User: The target is the tail fiber assembly protein homolog from lambdoid prophage dlp12, from Photorhabdus.

Target sequence: MVYFSRKECAFYNEAYKECVEITAEKHNELLAGQSRGLSIVSNKEGYPVLIERAPSVYHKYDGEKWIISESDKIKLRREQQQQAEHKKQQLMLTVSKQIAPLQDAVDLEMASDEEKSLLAALKKYRVLLNRVDVNLVPDIHWPEKPRVIE

Starting minibinder: SRRRLRLRLADGTEVEVTARVRPRVEILVSRETLERLSPEQRAQVFKQVGQQLNGRHNWPANPTLRAEQ

Here is the predicted structure of the unmutated complex.
Amino acid sequence: MVYFSRKECAFYNEAYKECVEITAEKHNELLAGQSRGLSIVSNKEGYPVLIERAPSVYHKYDGEKWIISESDKIKLRREQQQQAEHKKQQLMLTVSKQIAPLQDAVDLEMASDEEKSLLAALKKYRVLLNRVDVNLVPDIHWPEKPRVIE
Amino acid sequence: SRRRLRLRLADGTEVEVTARVRPRVEILVSRETLERLSPEQRAQVFKQVGQQLNGRHNWPANPTLRAEQ
Repeated sequence: MVYFSRKECAFYNEAYKECVEITAEKHNELLAGQSRGLSIVSNKEGYPVLIERAPSVYHKYDGEKWIISESDKIKLRREQQQQAEHKKQQLMLTVSKQIAPLQDAVDLEMASDEEKSLLAALKKYRVLLNRVDVNLVPDIHWPEKPRVIE
Repeated sequence: SRRRLRLRLADGTEVEVTARVRPRVEILVSRETLERLSPEQRAQVFKQVGQQLNGRHNWPANPTLRAEQ
């Protein structure tokens, strides 16, 4: 038998304080769900249940839903913008490195029709990528990469 | 108190962890180990540490591995 403390959000292998008792099978089910990315929280009766992972590290479970303070919303938005800016910069660098040799091949009249088509697709992708506004977090729509594997 | 444990994971990988057992269980690993372990291997670490620790311990419901300083 396994014991769950609502107050501590913790398990014990023996009865302790104000714990609820669960079966070893239920405990294993909870751990399996957690390894798949779910979180263990207490329901209103004090029993451990699986719910969806918190939307961010700033969210807290109030017993019914995930909530976030207004000050933490500002921190979350700032982090999301920084992550989006970093992603945009990395994608821009990657696509520019892919374009450079294809452009050289075109400039030297050495490009195949396939290389010309890929160059056009990558240039279109780069134009769209450059227009991404990172201030629109979390609702950023990233352009789809051309089928060429990076 | 701290207890140093050596674990053998399902794929044969050996890891050394430090379990701090008071006031609640914390599992510390080297930074190199933390970066190498997959989510599945981390679950194995938690399970094996639980099998090796006896007595009443406070097991956080959502445990994490931490880097040892």

Reply: All structures and outcomes here are computed predictions of the interface, not measurements.

User: Binder loop residue W59 pairs backbones with target F11 and packs against it. Is W59->F predicted to strengthen or weaken binding?

Reply: Predicted to strengthen it. F59 keeps both interactions, and binder L53 gains a backbone hydrogen bond to target N13. The smaller aromatic ring may let the loop settle better. This variant becomes the parent sequence.

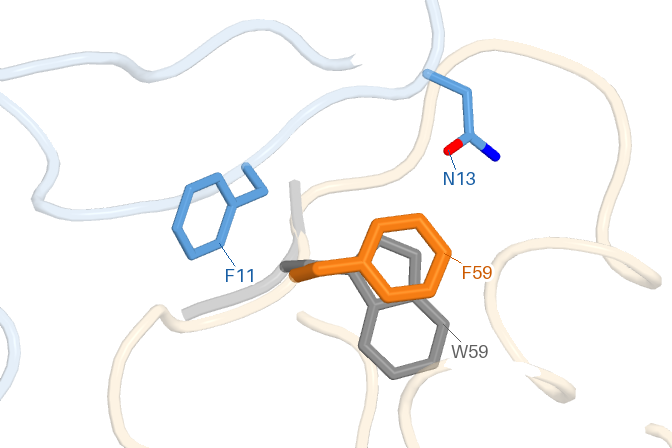
W59->F near target F11 and N13, with the old side chain gray, the new one orange and target residues blue. These views use one predicted model apiece and draw its polar contacts as dashes; the text counts only contacts that most of the models share.

User: Binder E40, in helix 2, grazes target R36, and loop residue L53 makes that bond to N13. Is predicted binding preserved with E40->I and L53->F?

Reply: No, it's reduced. I40 brushes target S35 and F53 keeps the bond, but binder R56 stops packing on target Y12. Neither substitution can be blamed alone.

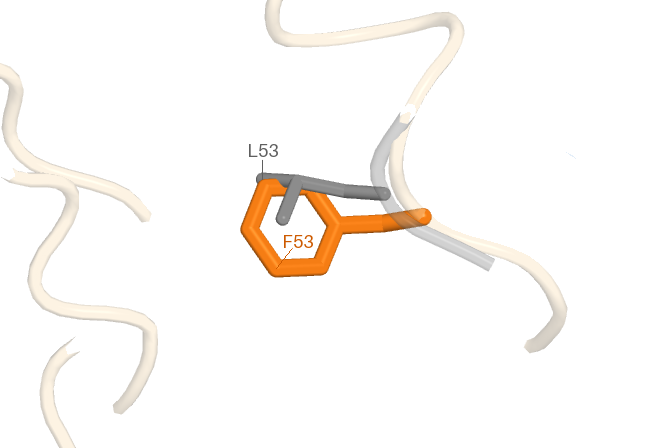
L53->F, with no target residue close enough to draw.

User: Binder loop residue R24 hydrogen-bonds to the backbone of target E8. Does R24->T gain or lose affinity relative to the parent sequence?

Reply: It loses much of its predicted affinity, and the binder has no reliable placement. Threonine may be too short to stand in for arginine.

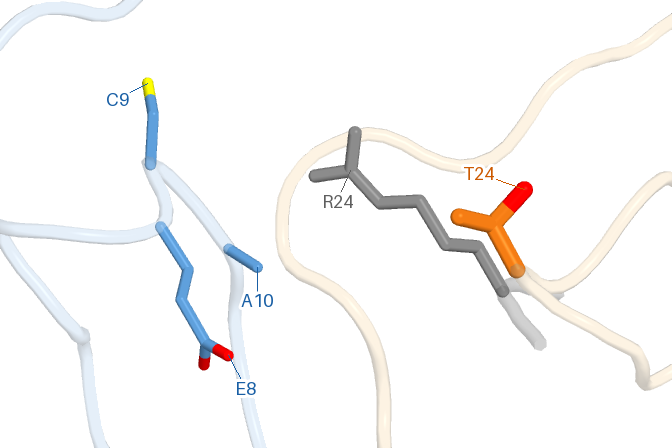
R24->T laid onto the parent pose, near target E8, C9 and A10.

User: In the binder loop, H57 skims target F11 and Y12, and the P63 backbone hydrogen-bonds to target Q34. Which way does binding move with H57->K and P63->F?

Reply: Sharply downward in the prediction, with no dependable pose. Losing proline's rigidity could unsettle the loop, though the lysine may also contribute.

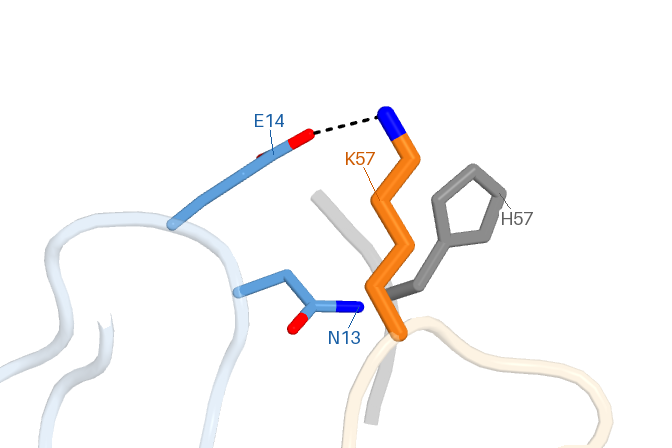
H57->K near target N13 and E14.

User: Binder F46, in helix 2, lightly touches target L31, Q34 and S35. Predict the consequence of F46->L for target engagement.

Reply: Probably weaker engagement. L46 makes no lasting contact, suggesting that the ring's reach toward the target helix matters.

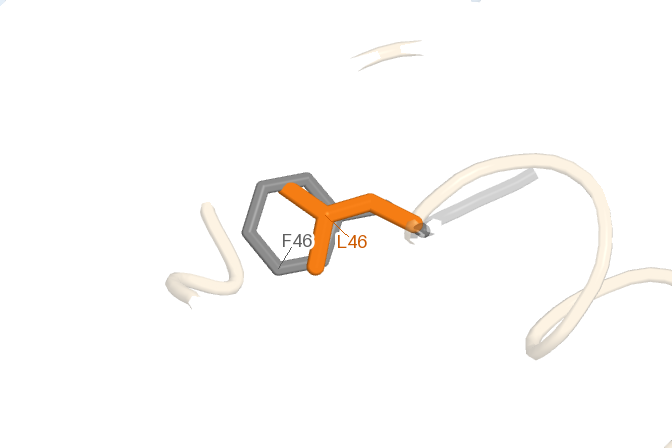
F46->L with the old binder laid onto the new pose and no target residue close enough to draw.

User: Binder R42, also in helix 2, just reaches target S35. Does R42->S improve binding?

Reply: No, it makes predicted binding worse. S42 has no consistent contact. Serine is shorter and less favorable in a helix, and either could matter.

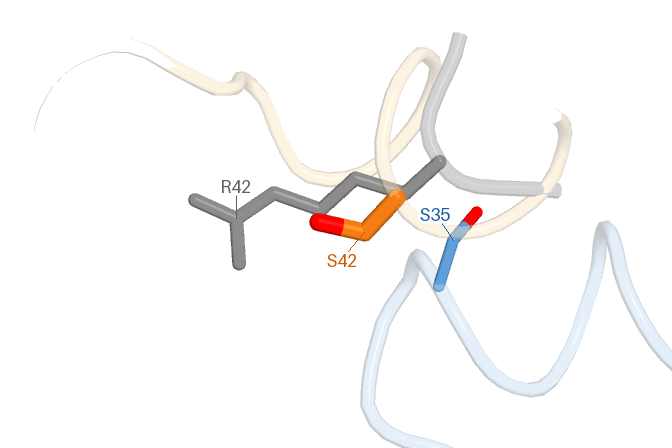
R42->S near target S35.

User: The backbone of binder G50, in helix 2, hydrogen-bonds to target N13, while loop residue R56 lies against target Y12, E14 and Y16. Are G50->A and R56->K predicted to strengthen or weaken binding?

Reply: Predicted to weaken it. A50 has no steady contact, and K56 packs only on E14. Arginine's flat guanidinium group may suit the tyrosines better, but the two effects aren't separated.

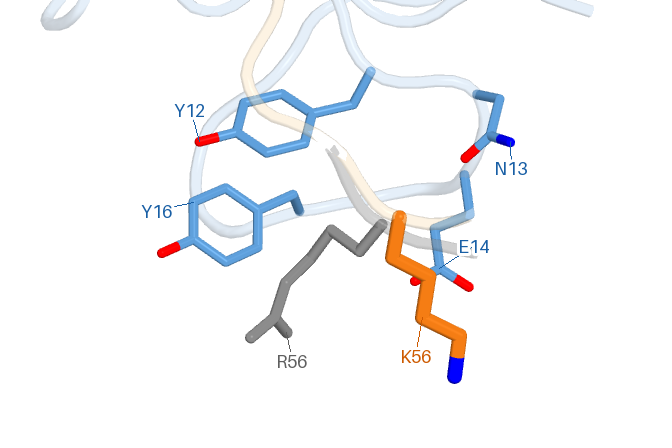
R56->K near target Y12, N13, E14 and Y16.

User: Back to binder E40, which grazes target R36. Is predicted binding preserved with E40->W?

Reply: No, it's greatly reduced. W40 finds no stable contact. Both hydrophobic replacements remove a negative charge near R36, which may matter, though so faint a contact hardly explains a loss this large.

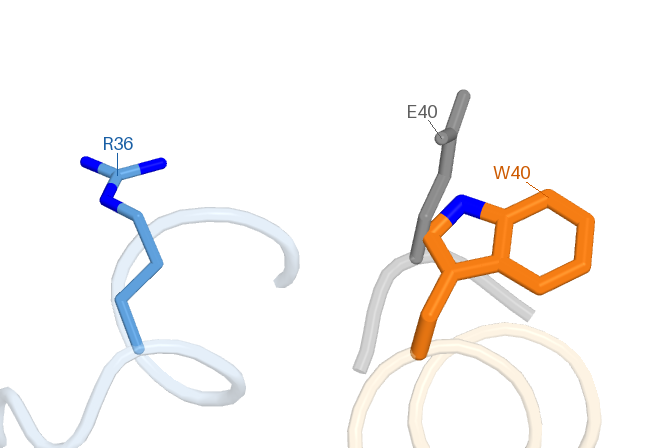
E40->W near target R36.

User: Binder A43, in helix 2, brushes target L31, A32 and S35. Does A43->D gain or lose affinity?

Reply: It loses predicted affinity heavily, leaving the pose uncertain. Aspartate probably pushes a charge against a close, largely nonpolar patch.

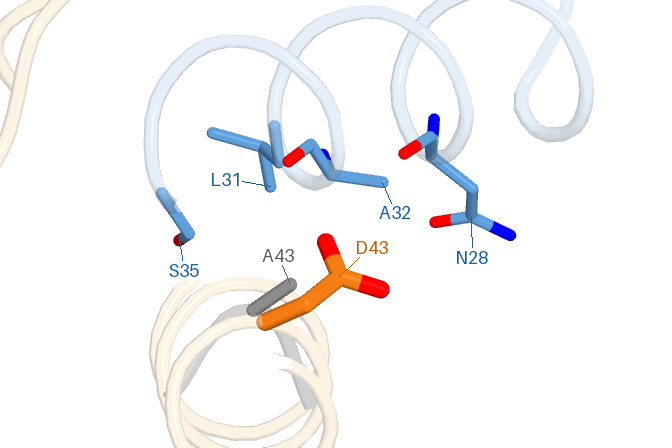
A43->D laid onto the parent pose, near target N28, L31, A32 and S35.

User: Binder H57 skims target F11 and Y12. Which way does binding move with H57->V?

Reply: No real change is predicted. V57 skims the same residues, and binder N62 adds packing on target S39. Histidine itself seems dispensable, but the parent sequence stays as it is.

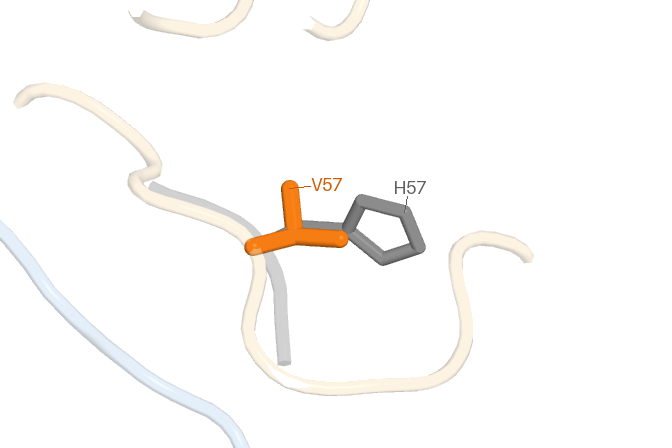
H57->V, with no target residue close enough to draw.

User: Binder loop residue N58 hydrogen-bonds to target Y12 and packs against it. Predict the consequence of N58->F.

Reply: Probably far weaker engagement, with no trustworthy pose. Phenylalanine cannot make that side-chain hydrogen bond and may crowd the target strand.

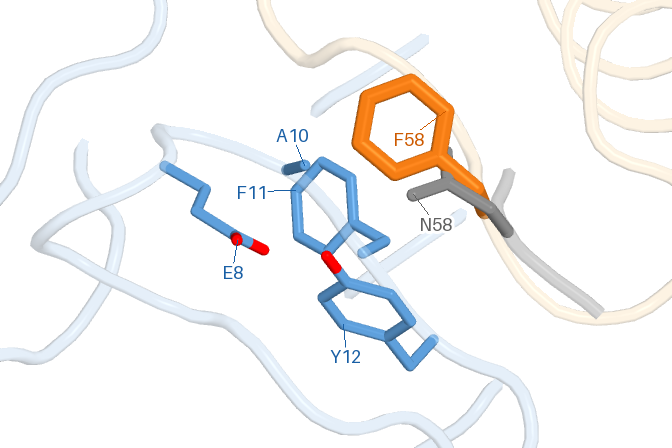
N58->F near target E8, A10, F11 and Y12.

User: Binder R56 rests on target Y12, E14 and Y16, and binder F59 pairs with and packs on target F11. Do R56->V and F59->H improve binding?

Reply: No, predicted binding is much worse, and no convincing complex forms. Valine lacks arginine's reach and charge, and histidine is more polar than phenylalanine. Either could be responsible.

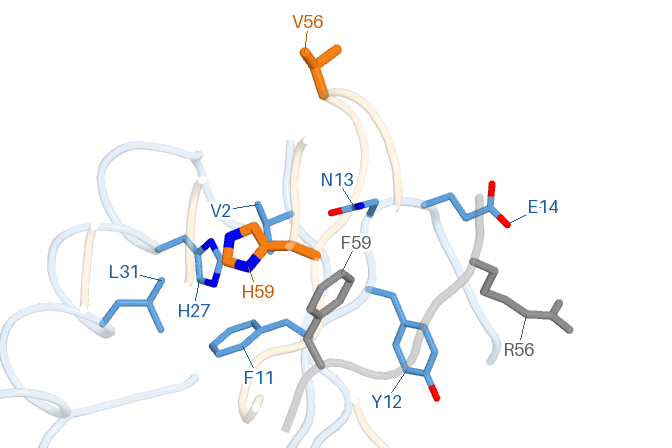
R56->V and F59->H laid onto the parent pose, near target V2, F11, Y12, N13, E14, H27 and L31.

User: Binder loop residue G55 lightly touches target N13 and E14, and N58 bonds to target Y12. Are G55->D and N58->D predicted to strengthen or weaken binding?

Reply: Predicted to weaken it greatly, with the binder's position unresolved. The added negative charges may be repelled by target E8 and E14, or the loop may need glycine's flexibility.

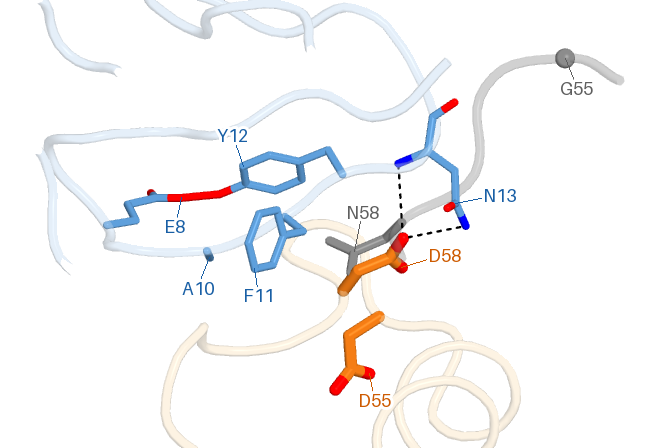
G55->D and N58->D near target E8, A10, F11, Y12 and N13.

User: Binder G50 bonds to target N13. Binder loop residue N62 packs on target Q34 and I40 and hydrogen-bonds to the I40 backbone. Is predicted binding preserved with G50->N and N62->V?

Reply: No, it falls steeply, and no pose is dependable. Valine lacks the amide that likely anchors position 62, although N50 may share the blame.

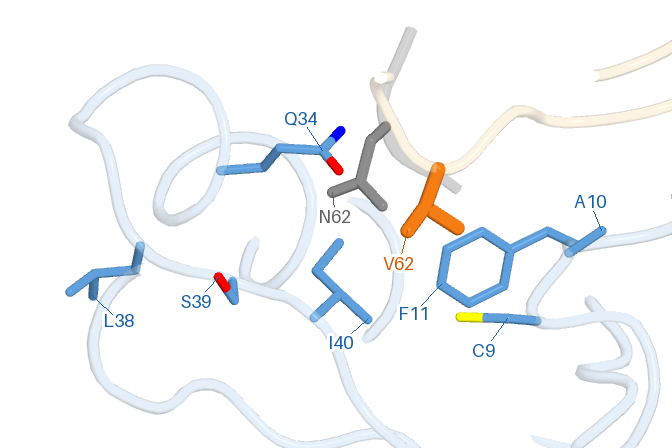
N62->V near target C9, A10, F11, Q34, L38, S39 and I40.

User: Binder R24 bonds to the target E8 backbone. Does R24->Y gain or lose affinity?

Reply: It loses a great deal of predicted affinity and cannot be placed reliably. Since a large side chain fares as badly as threonine, arginine's charge or flexible reach may matter more than bulk.

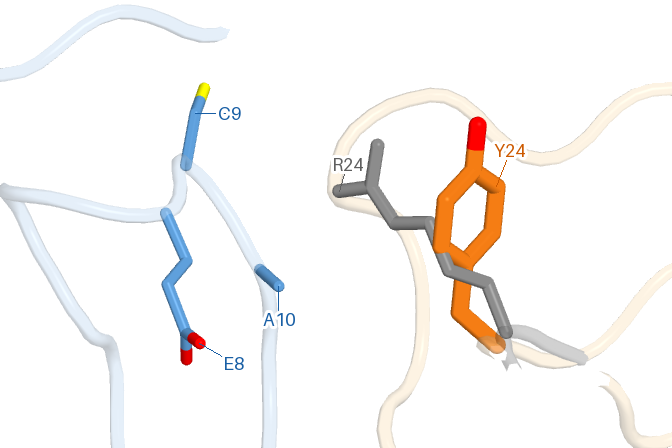
R24->Y laid onto the parent pose, near target E8, C9 and A10.

User: Binder R56 covers target Y12, E14 and Y16, while N62 holds target Q34 and I40. Which way does binding move with R56->D and N62->G?

Reply: Steeply downward in the prediction, without a credible pose. Aspartate would put a like charge beside E14, and glycine removes the side chain at 62. Their shares are unknown.

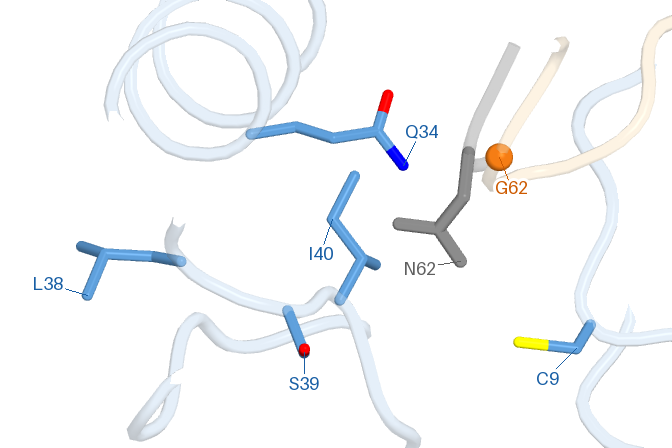
N62->G near target C9, Q34, L38, S39 and I40.

User: In binder helix 2, P39 packs on target S35 and G50 bonds to target N13. Predict the consequence of P39->K and G50->L.

Reply: Probably stronger engagement. K39 still packs on S35, L50 packs on target V2 and N13, and binder P63 gains contact with target L31. Leucine may fill space that glycine, alanine and asparagine cannot fill as well, though neither substitution is isolated. Binder R24 loses its bond to E8, so that bond alone probably doesn't explain the sensitivity at 24. This variant becomes the parent sequence.

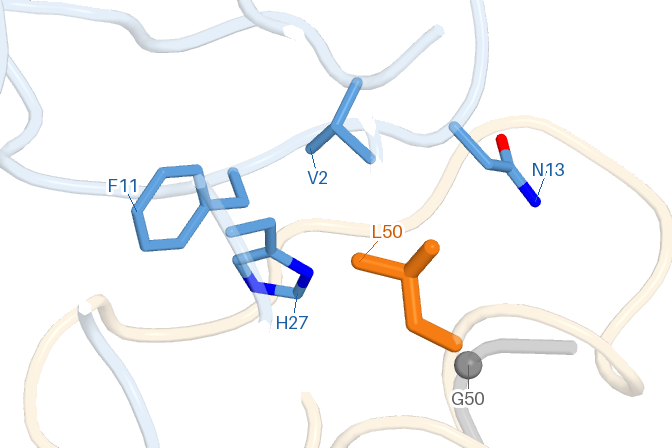
G50->L near target V2, F11, N13 and H27.

User: Binder N58 still bonds to and packs on target Y12. Does N58->Y improve binding?

Reply: No, it makes predicted binding far worse, with no settled pose. A hydroxyl doesn't rescue an aromatic ring here, so the site likely needs a compact, neutral polar group.

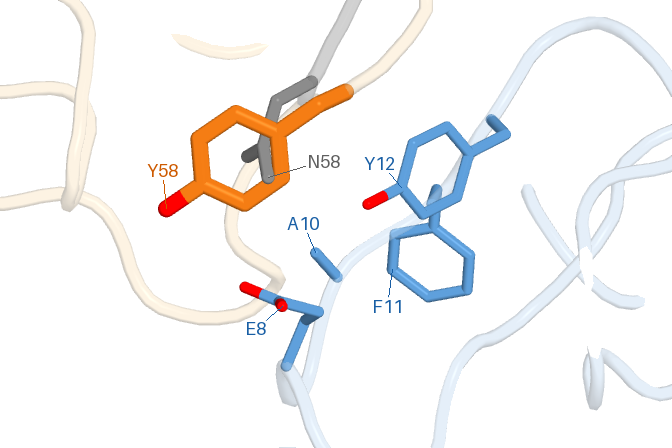
N58->Y near target E8, A10, F11 and Y12.

User: Binder F59 pairs with and packs on target F11. Binder loop residue A61 pairs backbones with target C9 and nestles against C9, F11 and I40. Are F59->E and A61->F predicted to strengthen or weaken binding?

Reply: Predicted to weaken it severely, leaving no reliable complex. Glutamate would set a charge against F11, and phenylalanine may overfill alanine's niche. Either could disrupt the backbone pairing.

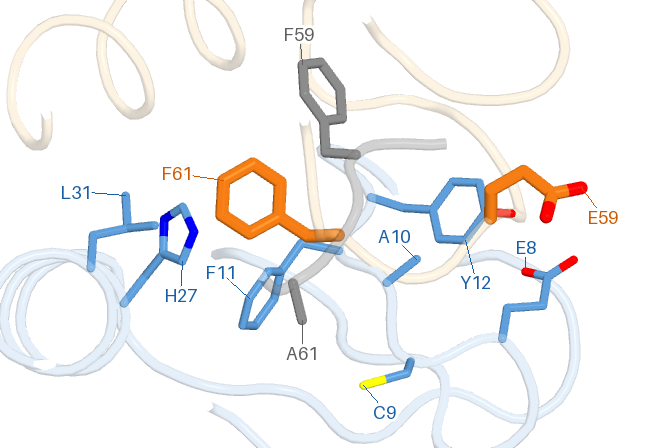
F59->E and A61->F laid onto the parent pose, near target E8, C9, A10, F11, Y12, H27 and L31.

User: Which design comes out best, and what does this target want?

Reply: The best carries W59->F, P39->K and G50->L. It has a confidently modelled interface and is predicted to bind far better than the start.

Final sequence: SRRRLRLRLADGTEVEVTARVRPRVEILVSRETLERLSKEQRAQVFKQVLQQLNGRHNFPANPTLRAEQ

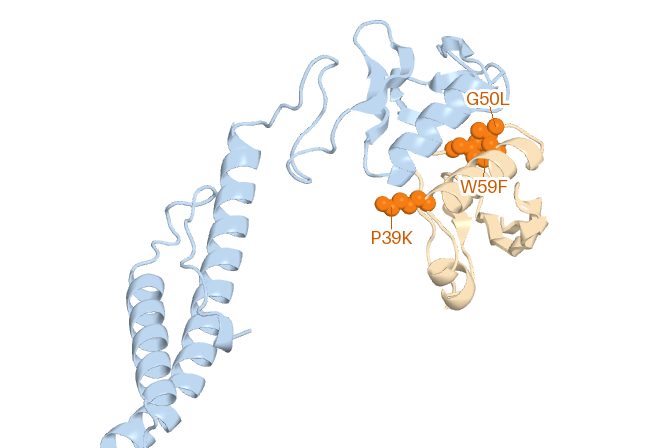
The final complex, with the target pale blue, the binder pale orange and side chains that differ from the start as orange spheres.

The predictions favor a binder loop that pairs with the target strand at C9 and F11, with phenylalanine at 59 and a compact, neutral asparagine at 58 against target Y12. Judging from paired substitutions, they also favor arginine at 56 to meet target Y12, E14 and Y16, small residues at 55 and 61, asparagine at 62 for the target I40 backbone, and proline at 63.

In binder helix 2, they favor alanine at 43 and phenylalanine at 46 against target L31, and leucine at 50 against target V2, together with lysine at 39. Binder R24, E40 and R42 are worth keeping despite their sparse contacts, while 57 tolerates valine.

They disfavor aromatic rings at 58, tryptophan at 40 and aspartate at 43. Acidic residues at 55, 56, 58 or 59 and bulk at 61 also look best avoided, though those appear only in pairs.